A phenylalanine is the only aromatic residue in the binding site of this target, an SMP domain-containing protein from Sordariomycetes fungi. Around it lie alanine-rich helices, a few loops and several charged side chains. The binder is a 63-residue miniprotein. All structures and binding effects described here come from calculation, with no experiment behind them.

Target sequence: MAPTRIAHHAESPISHINDTTKMDPQLPNKNEIREQAAEGEPITQTQASTLASTETDLTGFGPIKGGTAATAQSMHDKQQNFIAKTGDVARKPAQEITREDAAAIQSAEARVLGGRPPKGSASANAQALATENEKQKQT

Starting binder sequence: MKKELENLRKMVERLKESKGSSYFAREGFRDFLIDMLLASNERYPDSEEIKSLLREVYEHIRQ

Backbone model:
């Protein structure tokens, strides 16, 4: 932004430039949203809705297809699904947890992470538990 | 209940040994384990062993 942003323009540099610039910093990119979710930060419904409203204001026609708001909504939904799946399985006695339960957790977890869950994850530990449960049935 | 306790103890030890995992992966396992321990405590409200495991997880979180 050249000197015209402040001293050389007929327009006030405060009211026009600041509003537009602040809207830009208020729009995190899709990768930032995915990273936030993968790091365990909740992507809230409020965040997704706020981004959608901001995009609608900027475009005049609605949220950007495939944009940051859509990504935030998707990650919120994936995080909620993971919480629901782990909660459902957790209500079972530990010795009754199956490989199918672990696979359901793995699928939900992978969608949040964008890849295979690592060692130490909920699904990895559920798989280890399910394997031990199968061994205990043999004895 | 003996088998459930053995499984839960192993999972608590795995949580305490976890390192370098992504924050979500660690938090996800931790929350899953806490939910399991709470459900187990509801099934066996007189078990001091389950309560001890819950305290161990809580102390791990505070570190």
């Amino acid at each position: 932004m050249a000197p015209t942003r402040i001293a050389h323009h007929a327009e006030s540099p405060i009211s026009h430039i600041n509003d537009t610039t602040k809207m830009d910093p208020q729009l995190p990119n899709k990768n930032e949203i995915r990273e936030q979710a993968a790091e365990g930060e909740p992507i809230t419904q409020t965040q997704a809705s706020t981004l959608a409203s901001t995009e609608t204001d900027l475009t005049g026609f609605g949220p950007i297809k495939g944009g940051t708001a859509a990504t935030a909504q998707s990650m919120h939904d994936k995080q909620q699904n993971f919480i629901a799946k782990t909660g459902d399985v957790a209500r079972k006695p530990a010795q009754e947890i199956t490989r199918e339960d672990a696979a359901a957790i793995q699928s939900a977890e992978a969608r949040v992470l964008g890849g295979r869950p690592p060692k130490g994850s909920a699904s990895a530990n559920a798989q280890a538990l399910a394997t031990e449960n199968e061994k205990q049935k043999q004895t | 209940m003996k088998k459930e306790l053995e499984n839960l103890r192993k999972m608590v030890e795995r949580l305490k040994e976890s390192k370098g995992s992504s924050y979500f992966a660690r938090e996800g396992f931790r929350d899953f384990l806490i939910d399991m321990l709470l459900a187990s405590n509801e099934r066996y409200p007189d078990s001091e062993e389950i309560k001890s495991l819950l305290r161990e997880v809580y102390e791990h979180i505070r570190q």

The binder starts with two helices at the interface. Its first runs past target P93, A94, N125, L129 and E132, and the connecting loop places F24 against target F82. From its second helix, F32 and M36 meet a nonpolar patch around target A90, and R43 reaches target R91. Each trial makes replacements in the binder and is compared with the parent sequence, the best design up to that point.

## Trial 1: A25Q

A25Q leaves predicted binding about the same. In the binder's loop, alanine lies against target P118 and S121, while glutamine keeps only P118. Elsewhere, binder K3 reaches target Q136 and binder R14 loses its hydrogen bond to target N125. The longer, polar side chain brings no evident benefit and is not kept.

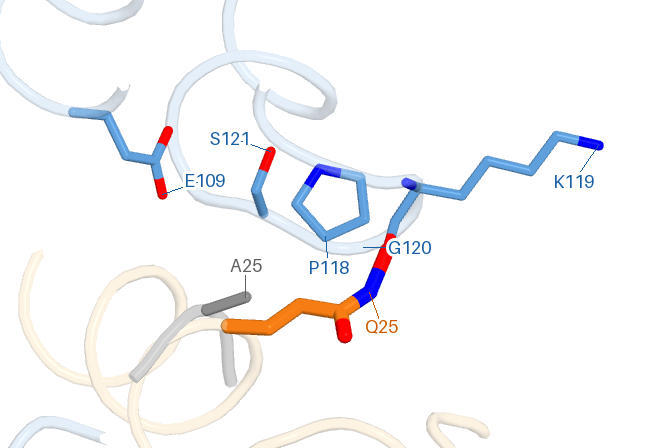
A25Q beside target P118 and S121, with the old side chain in gray, the new one in orange and target residues in blue. Dashes in these pictures mark polar contacts in a single prediction; only those that persist from model to model count as bonds in the text.

## Trial 2: E4L+F29L

E4L+F29L is predicted to weaken binding. The binder adopts a different pose, in which position 4 leaves target P93 for T59 and F61. Binder F29 lay against target A122 and N125, but the smaller leucine finds no lasting partner. Either replacement could be behind the move, and both are dropped.

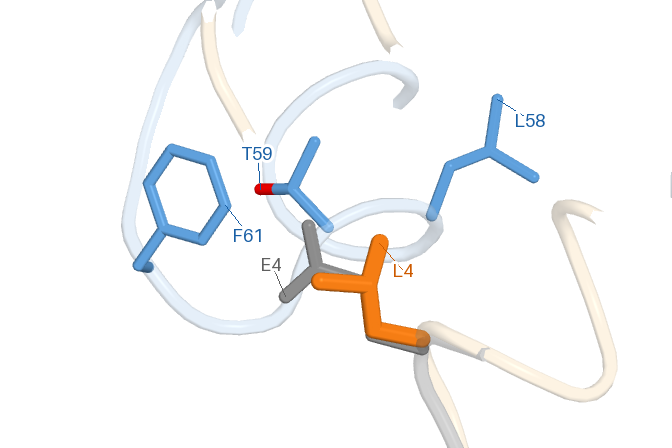
E4L near target L58, T59 and F61, with the old binder laid onto the new pose.

## Trial 3: N7K+F32S

The N7K+F32S variant is expected to be a much weaker binder, and it cannot be placed reliably on the target. In the parent sequence, N7 touches target L129, and F32 nestles among target T86, V89, A90, I105, A122 and A126. A small, polar serine would leave that pocket mostly empty, though the lysine may also contribute.

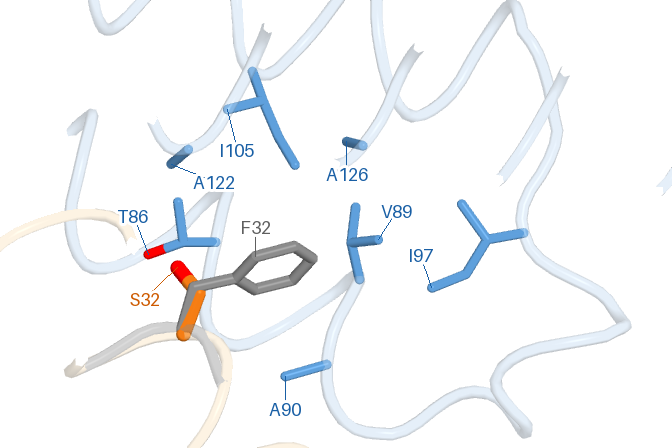
F32S among target V89, A90, I105 and A122, with the variant laid onto the earlier pose.

## Trial 4: L8I+R43K

L8I+R43K scores below the parent sequence. Isoleucine preserves leucine's contact with target A94. Binder R43 hydrogen-bonds to the backbone of target R91 and rests on P93, whereas lysine loses the bond and only grazes the proline. Positive charge alone may be insufficient here, although several other contacts shift too, including a new hydrogen bond from binder E4 to the backbone of target A94.

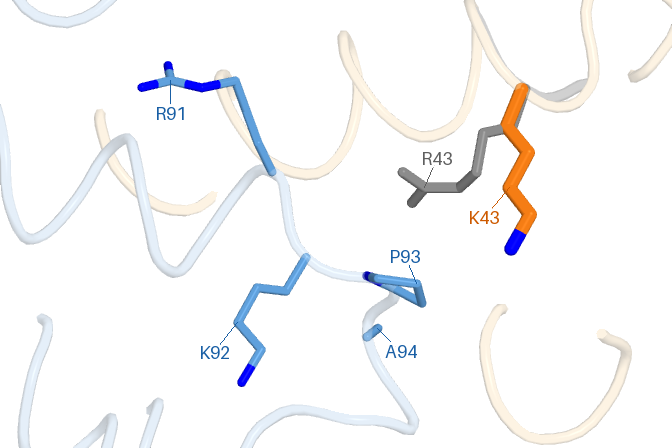
R43K beside target R91, K92 and P93.

## Trial 5: D35V

Predicted binding is stronger with D35V. On the binder's second helix, aspartate only brushes target G87 and A90, while valine sits against A90 and R91. A small hydrophobic group probably suits the alanine's methyl better than a carboxylate, which is costly to shield from water. D35V is carried forward into the parent sequence.

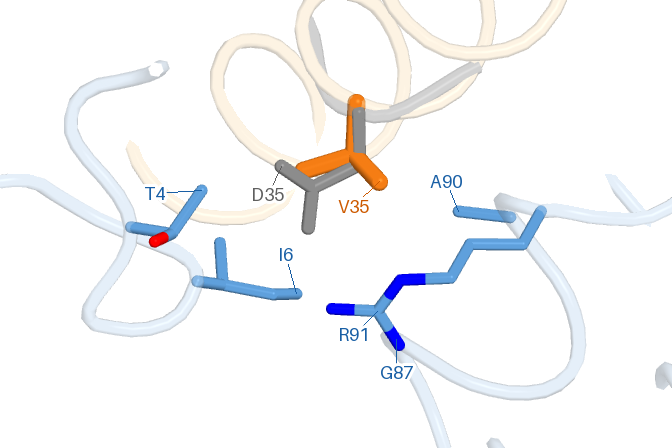
D35V near target G87, A90 and R91.

## Trial 6: A25L+F32L

A25L+F32L is predicted to weaken binding sharply, leaving no dependable model of the complex. Binder A25 had touched target P118, and F32 had filled the pocket by target V89, A90 and I105. Leucine is hydrophobic but may fill that space poorly without a broad, flat ring. Added bulk at position 25 could also matter.

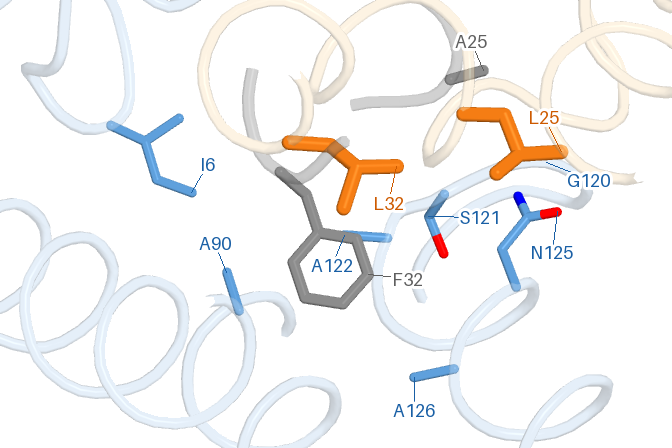
F32L and A25L near target A90, S121 and A122, with the variant laid onto the earlier pose.

## Trial 7: F32Y

F32Y scores far below the parent sequence. The variant has no well-defined binding position, so its contacts cannot be read. This lone replacement adds just a hydroxyl to the ring enclosed by target T86, V89, A90, I105 and A122. The likely inference is that the pocket lacks the room or the hydrogen-bond partner that a hydroxyl needs.

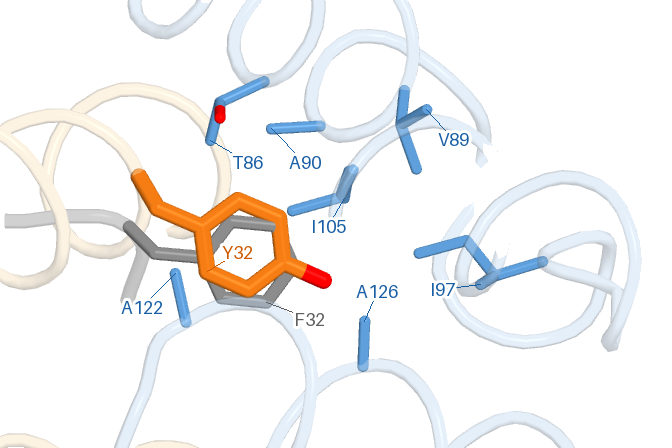
F32Y among target T86, V89, A90, I105 and A122.

## Trial 8: R14L+A39M

With R14L+A39M, predicted binding is much weaker, and the placement becomes uncertain. Binder R14 had only skimmed target N125 and A128, while binder A39 sat against target R91. Methionine may be too long for a spot where alanine already reaches the target, but its effect cannot be separated from the loss of arginine.

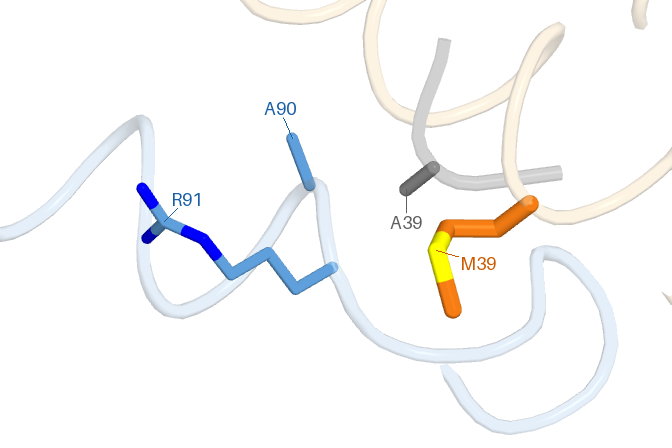
A39M beside target A90 and R91.

## Trial 9: F24Y+F29N

F24Y+F29N is expected to be a far weaker binder. In the current parent sequence, F24 contacts target A38, F82, E109, V112, L113 and P118; tyrosine lets go of E109 and P118. At position 29, asparagine keeps target A122 and N125, adds S121 and hydrogen-bonds to N125. Both replacements add polarity, and the new bond apparently cannot make up for poorer nonpolar packing.

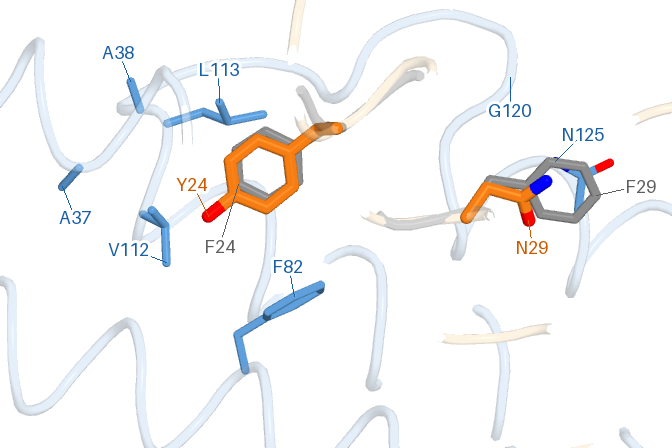
F24Y and F29N with target A38, F82, V112, L113 and N125.

## Trial 10: R43M

R43M on its own is predicted to weaken binding greatly. Methionine still lies against target P93 but cannot donate a hydrogen bond to the backbone of target R91. Together with the lysine result in trial 4, this suggests that arginine's long reach and guanidinium group help fasten this end of the second helix.

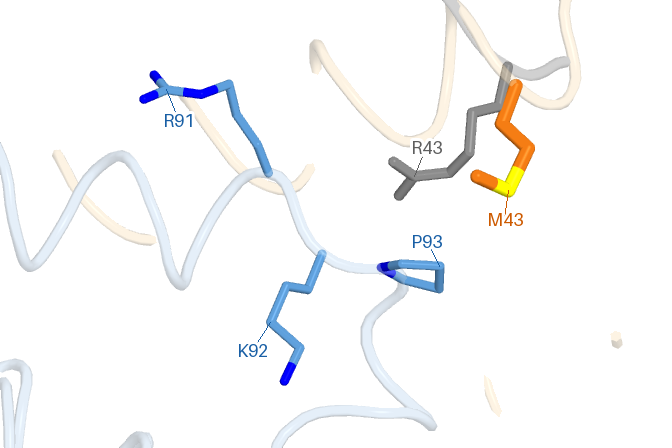
R43M beside target R91, K92 and P93.

## Trial 11: N7H+F24M

N7H+F24M scores about level with the parent sequence, which stays in place. Like asparagine, histidine touches target L129 and hydrogen-bonds to N133, and it also reaches A94, Q95 and E132. Methionine at 24 retains target A38, F82 and L113 but trades E109, V112 and P118 for E39 and G40. A flexible hydrophobic side chain may be adequate there, or a gain at position 7 may mask a loss.

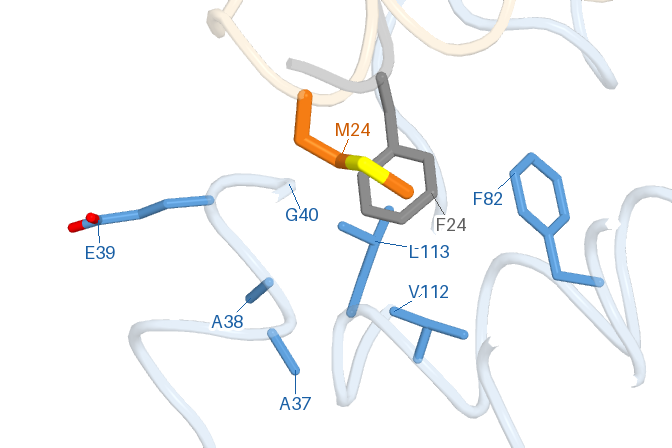
F24M near target A38, E39, G40, F82 and L113.

## Trial 12: M11L+F24Q

Predicted binding is far weaker for M11L+F24Q. On the first helix, position 11 shifts from target L129 to N125. Glutamine at 24 lies along target A38, E39, G40 and L113, giving up F82, E109, V112 and P118. An amide is plausibly a poor match for this largely hydrophobic surface, though the leucine may share the cost.

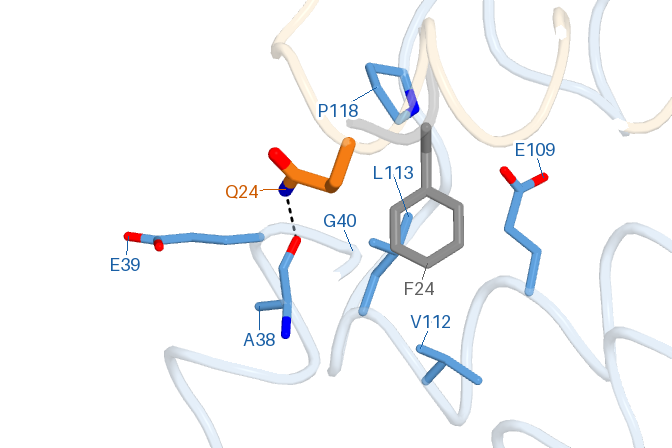
F24Q near target A38, E39, G40 and L113.

## Trial 13: F32T+R43S

F32T+R43S scores far below the parent sequence, and no credible pose emerges. Threonine is much smaller than the ring that spanned target V89, A90 and I105, and serine is probably too short to reach the backbone of target R91. Lone replacements at both positions have already been costly, so either could suffice.

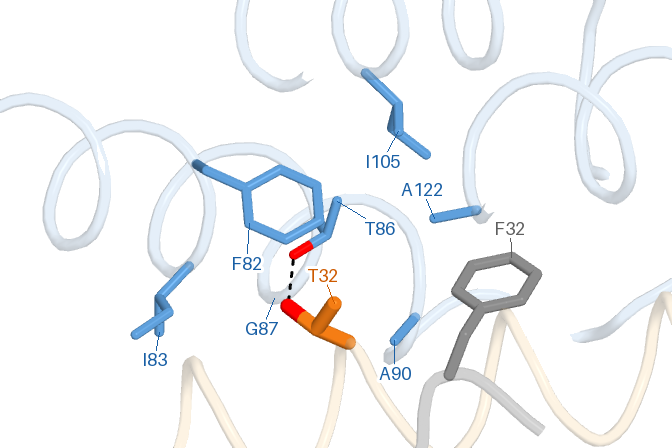
F32T near target T86, A90, I105 and A122.

## Trial 14: R14N+F24L

The R14N+F24L variant is expected to be a much weaker binder. Asparagine turns arginine's faint contact with target N125 into a hydrogen bond, and binder E4 gains one to the backbone of target A94. Leucine at 24, however, contacts the same residues as glutamine did, losing target F82 and V112 among others. Since methionine kept F82, reach may matter as well as hydrophobicity, although F24L is not tested alone.

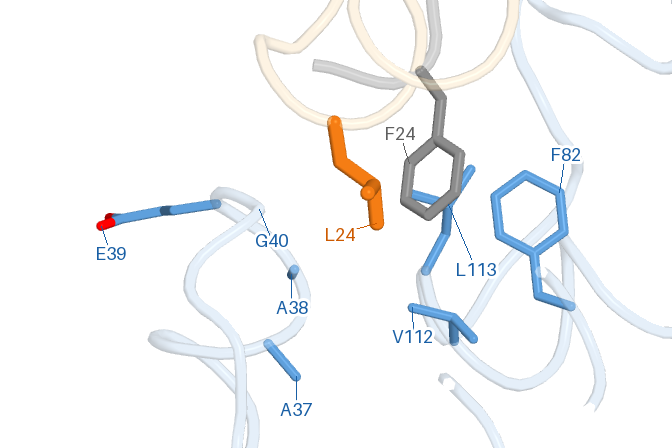
F24L near target A38, E39, G40 and L113.

## Trial 15: K3R+N7L

K3R+N7L is predicted to strengthen binding. Lysine at 3 scarcely met target Q136, whereas arginine forms a salt bridge with target E132. Leucine at 7 gives up the hydrogen bond to target N133 but extends from L129 to A94 and Q95, and binder A25 loses target P118. Charge pairing and wider nonpolar coverage are both plausible causes. The two replacements join D35V in the parent sequence.

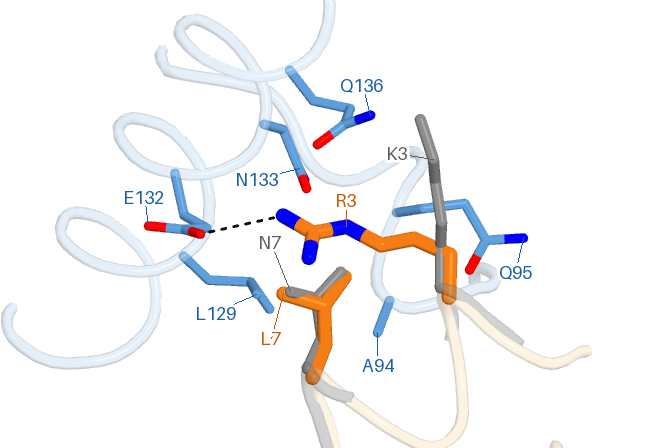
N7L and K3R with target A94, Q95, L129 and E132.

## Trial 16: E4D+D31F

E4D+D31F makes predicted binding much weaker, with no trustworthy placement of the binder. Binder E4 had rested on target P93, which the shorter aspartate may not reach. Binder D31 had no persistent target contact, so the existing interface does not show what a bulky ring would do there. The cause remains unresolved.

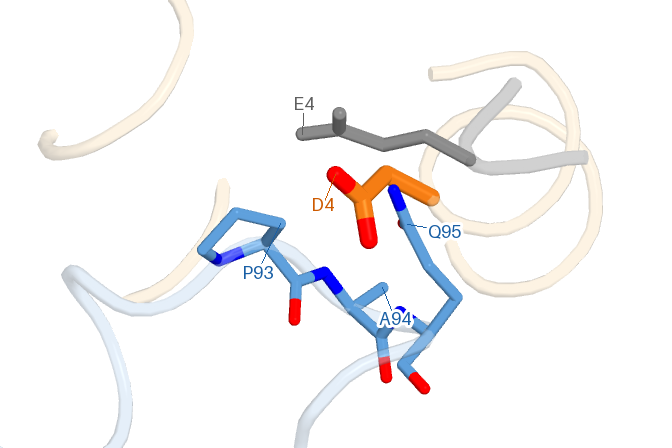
E4D near target P93, A94 and Q95, with the variant laid onto the earlier pose.

## Trial 17: Y23K+E27Q

Predicted binding is essentially unchanged by Y23K+E27Q. Binder Y23 lay against target G40 and F82, while lysine only brushes E39. Position 27, previously clear of the target, now grazes E39 and G40. Binder F24 picks up those same residues as it loses target P118, perhaps compensating for the missing tyrosine. The pair is not kept.

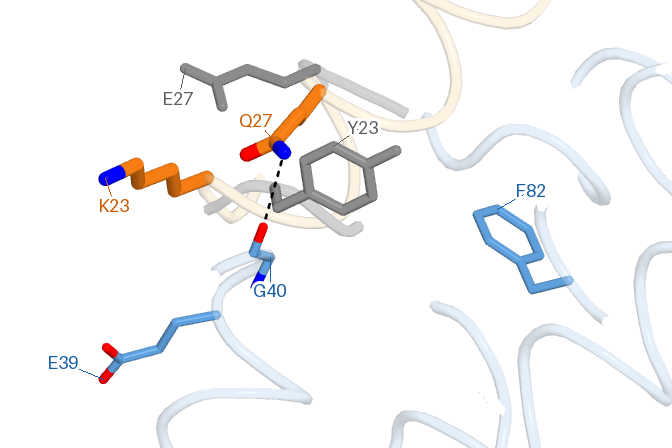
Y23K and E27Q near target E39, G40 and F82.

## Trial 18: E27Q+G28R

E27Q+G28R scores about the same as the parent sequence and is not adopted. Position 27 has no stable contact before or after. Glycine at 28 was just within reach of target A122; arginine forms a salt bridge with target E109, hydrogen-bonds to S121 and the backbone of A38, and lies against F82 and L113. Binder Y23 meanwhile loses target G40 and F82. That loss and the cost of burying a charge may cancel the gains.

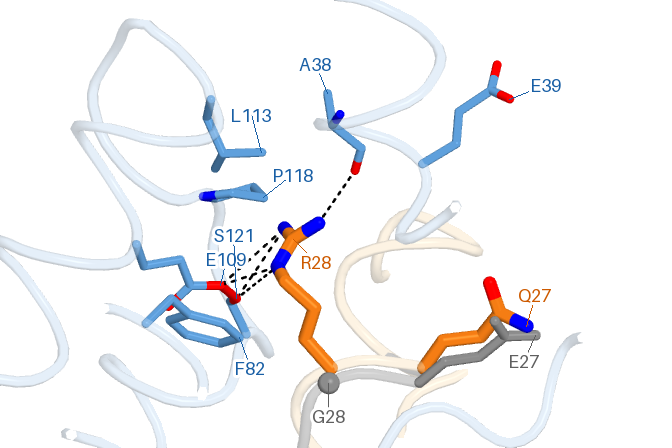
G28R and E27Q near target A38, F82, E109, L113 and S121.

## The final design

The best design overall is K3R+N7L+D35V, from trial 15. It is expected to be a much stronger binder than the starting sequence, and its interface is modelled with confidence.

Final binder sequence: MKRELELLRKMVERLKESKGSSYFAREGFRDFLIVMLLASNERYPDSEEIKSLLREVYEHIRQ

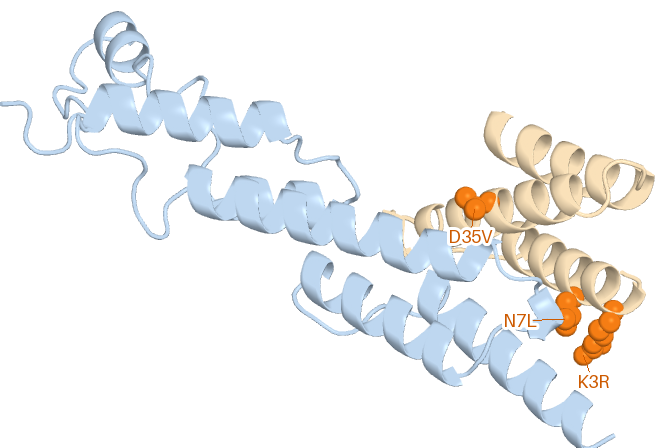
The final complex, with the target in pale blue, the binder in pale orange and the side chains changed by K3R, N7L and D35V as orange spheres.

## What this target wants

The predictions favor phenylalanine at binder position 32, in the pocket around target V89, A90 and I105, and arginine at 43, hydrogen-bonded to the backbone of target R91. Lone replacements support both choices. They also favor a large hydrophobic side chain at 24 that reaches target F82: phenylalanine, or possibly methionine.

Around these anchors, the modelled interface benefits from valine at binder position 35 against target A90. It also gains from the combination of leucine at 7, by target A94 and L129, and arginine at 3, paired with target E132. Binder F29, M36 and A39 supply further packing, though none is tested alone.

The predictions argue against adding a hydroxyl at 32 or removing arginine at 43. On the evidence of paired replacements, they also discourage smaller side chains at 32, tyrosine, glutamine or leucine at 24, and extra bulk at 39. New polar contacts at 14, 28 or 29 bring no net predicted gain in variants that also lose packing by the binder's aromatic residues.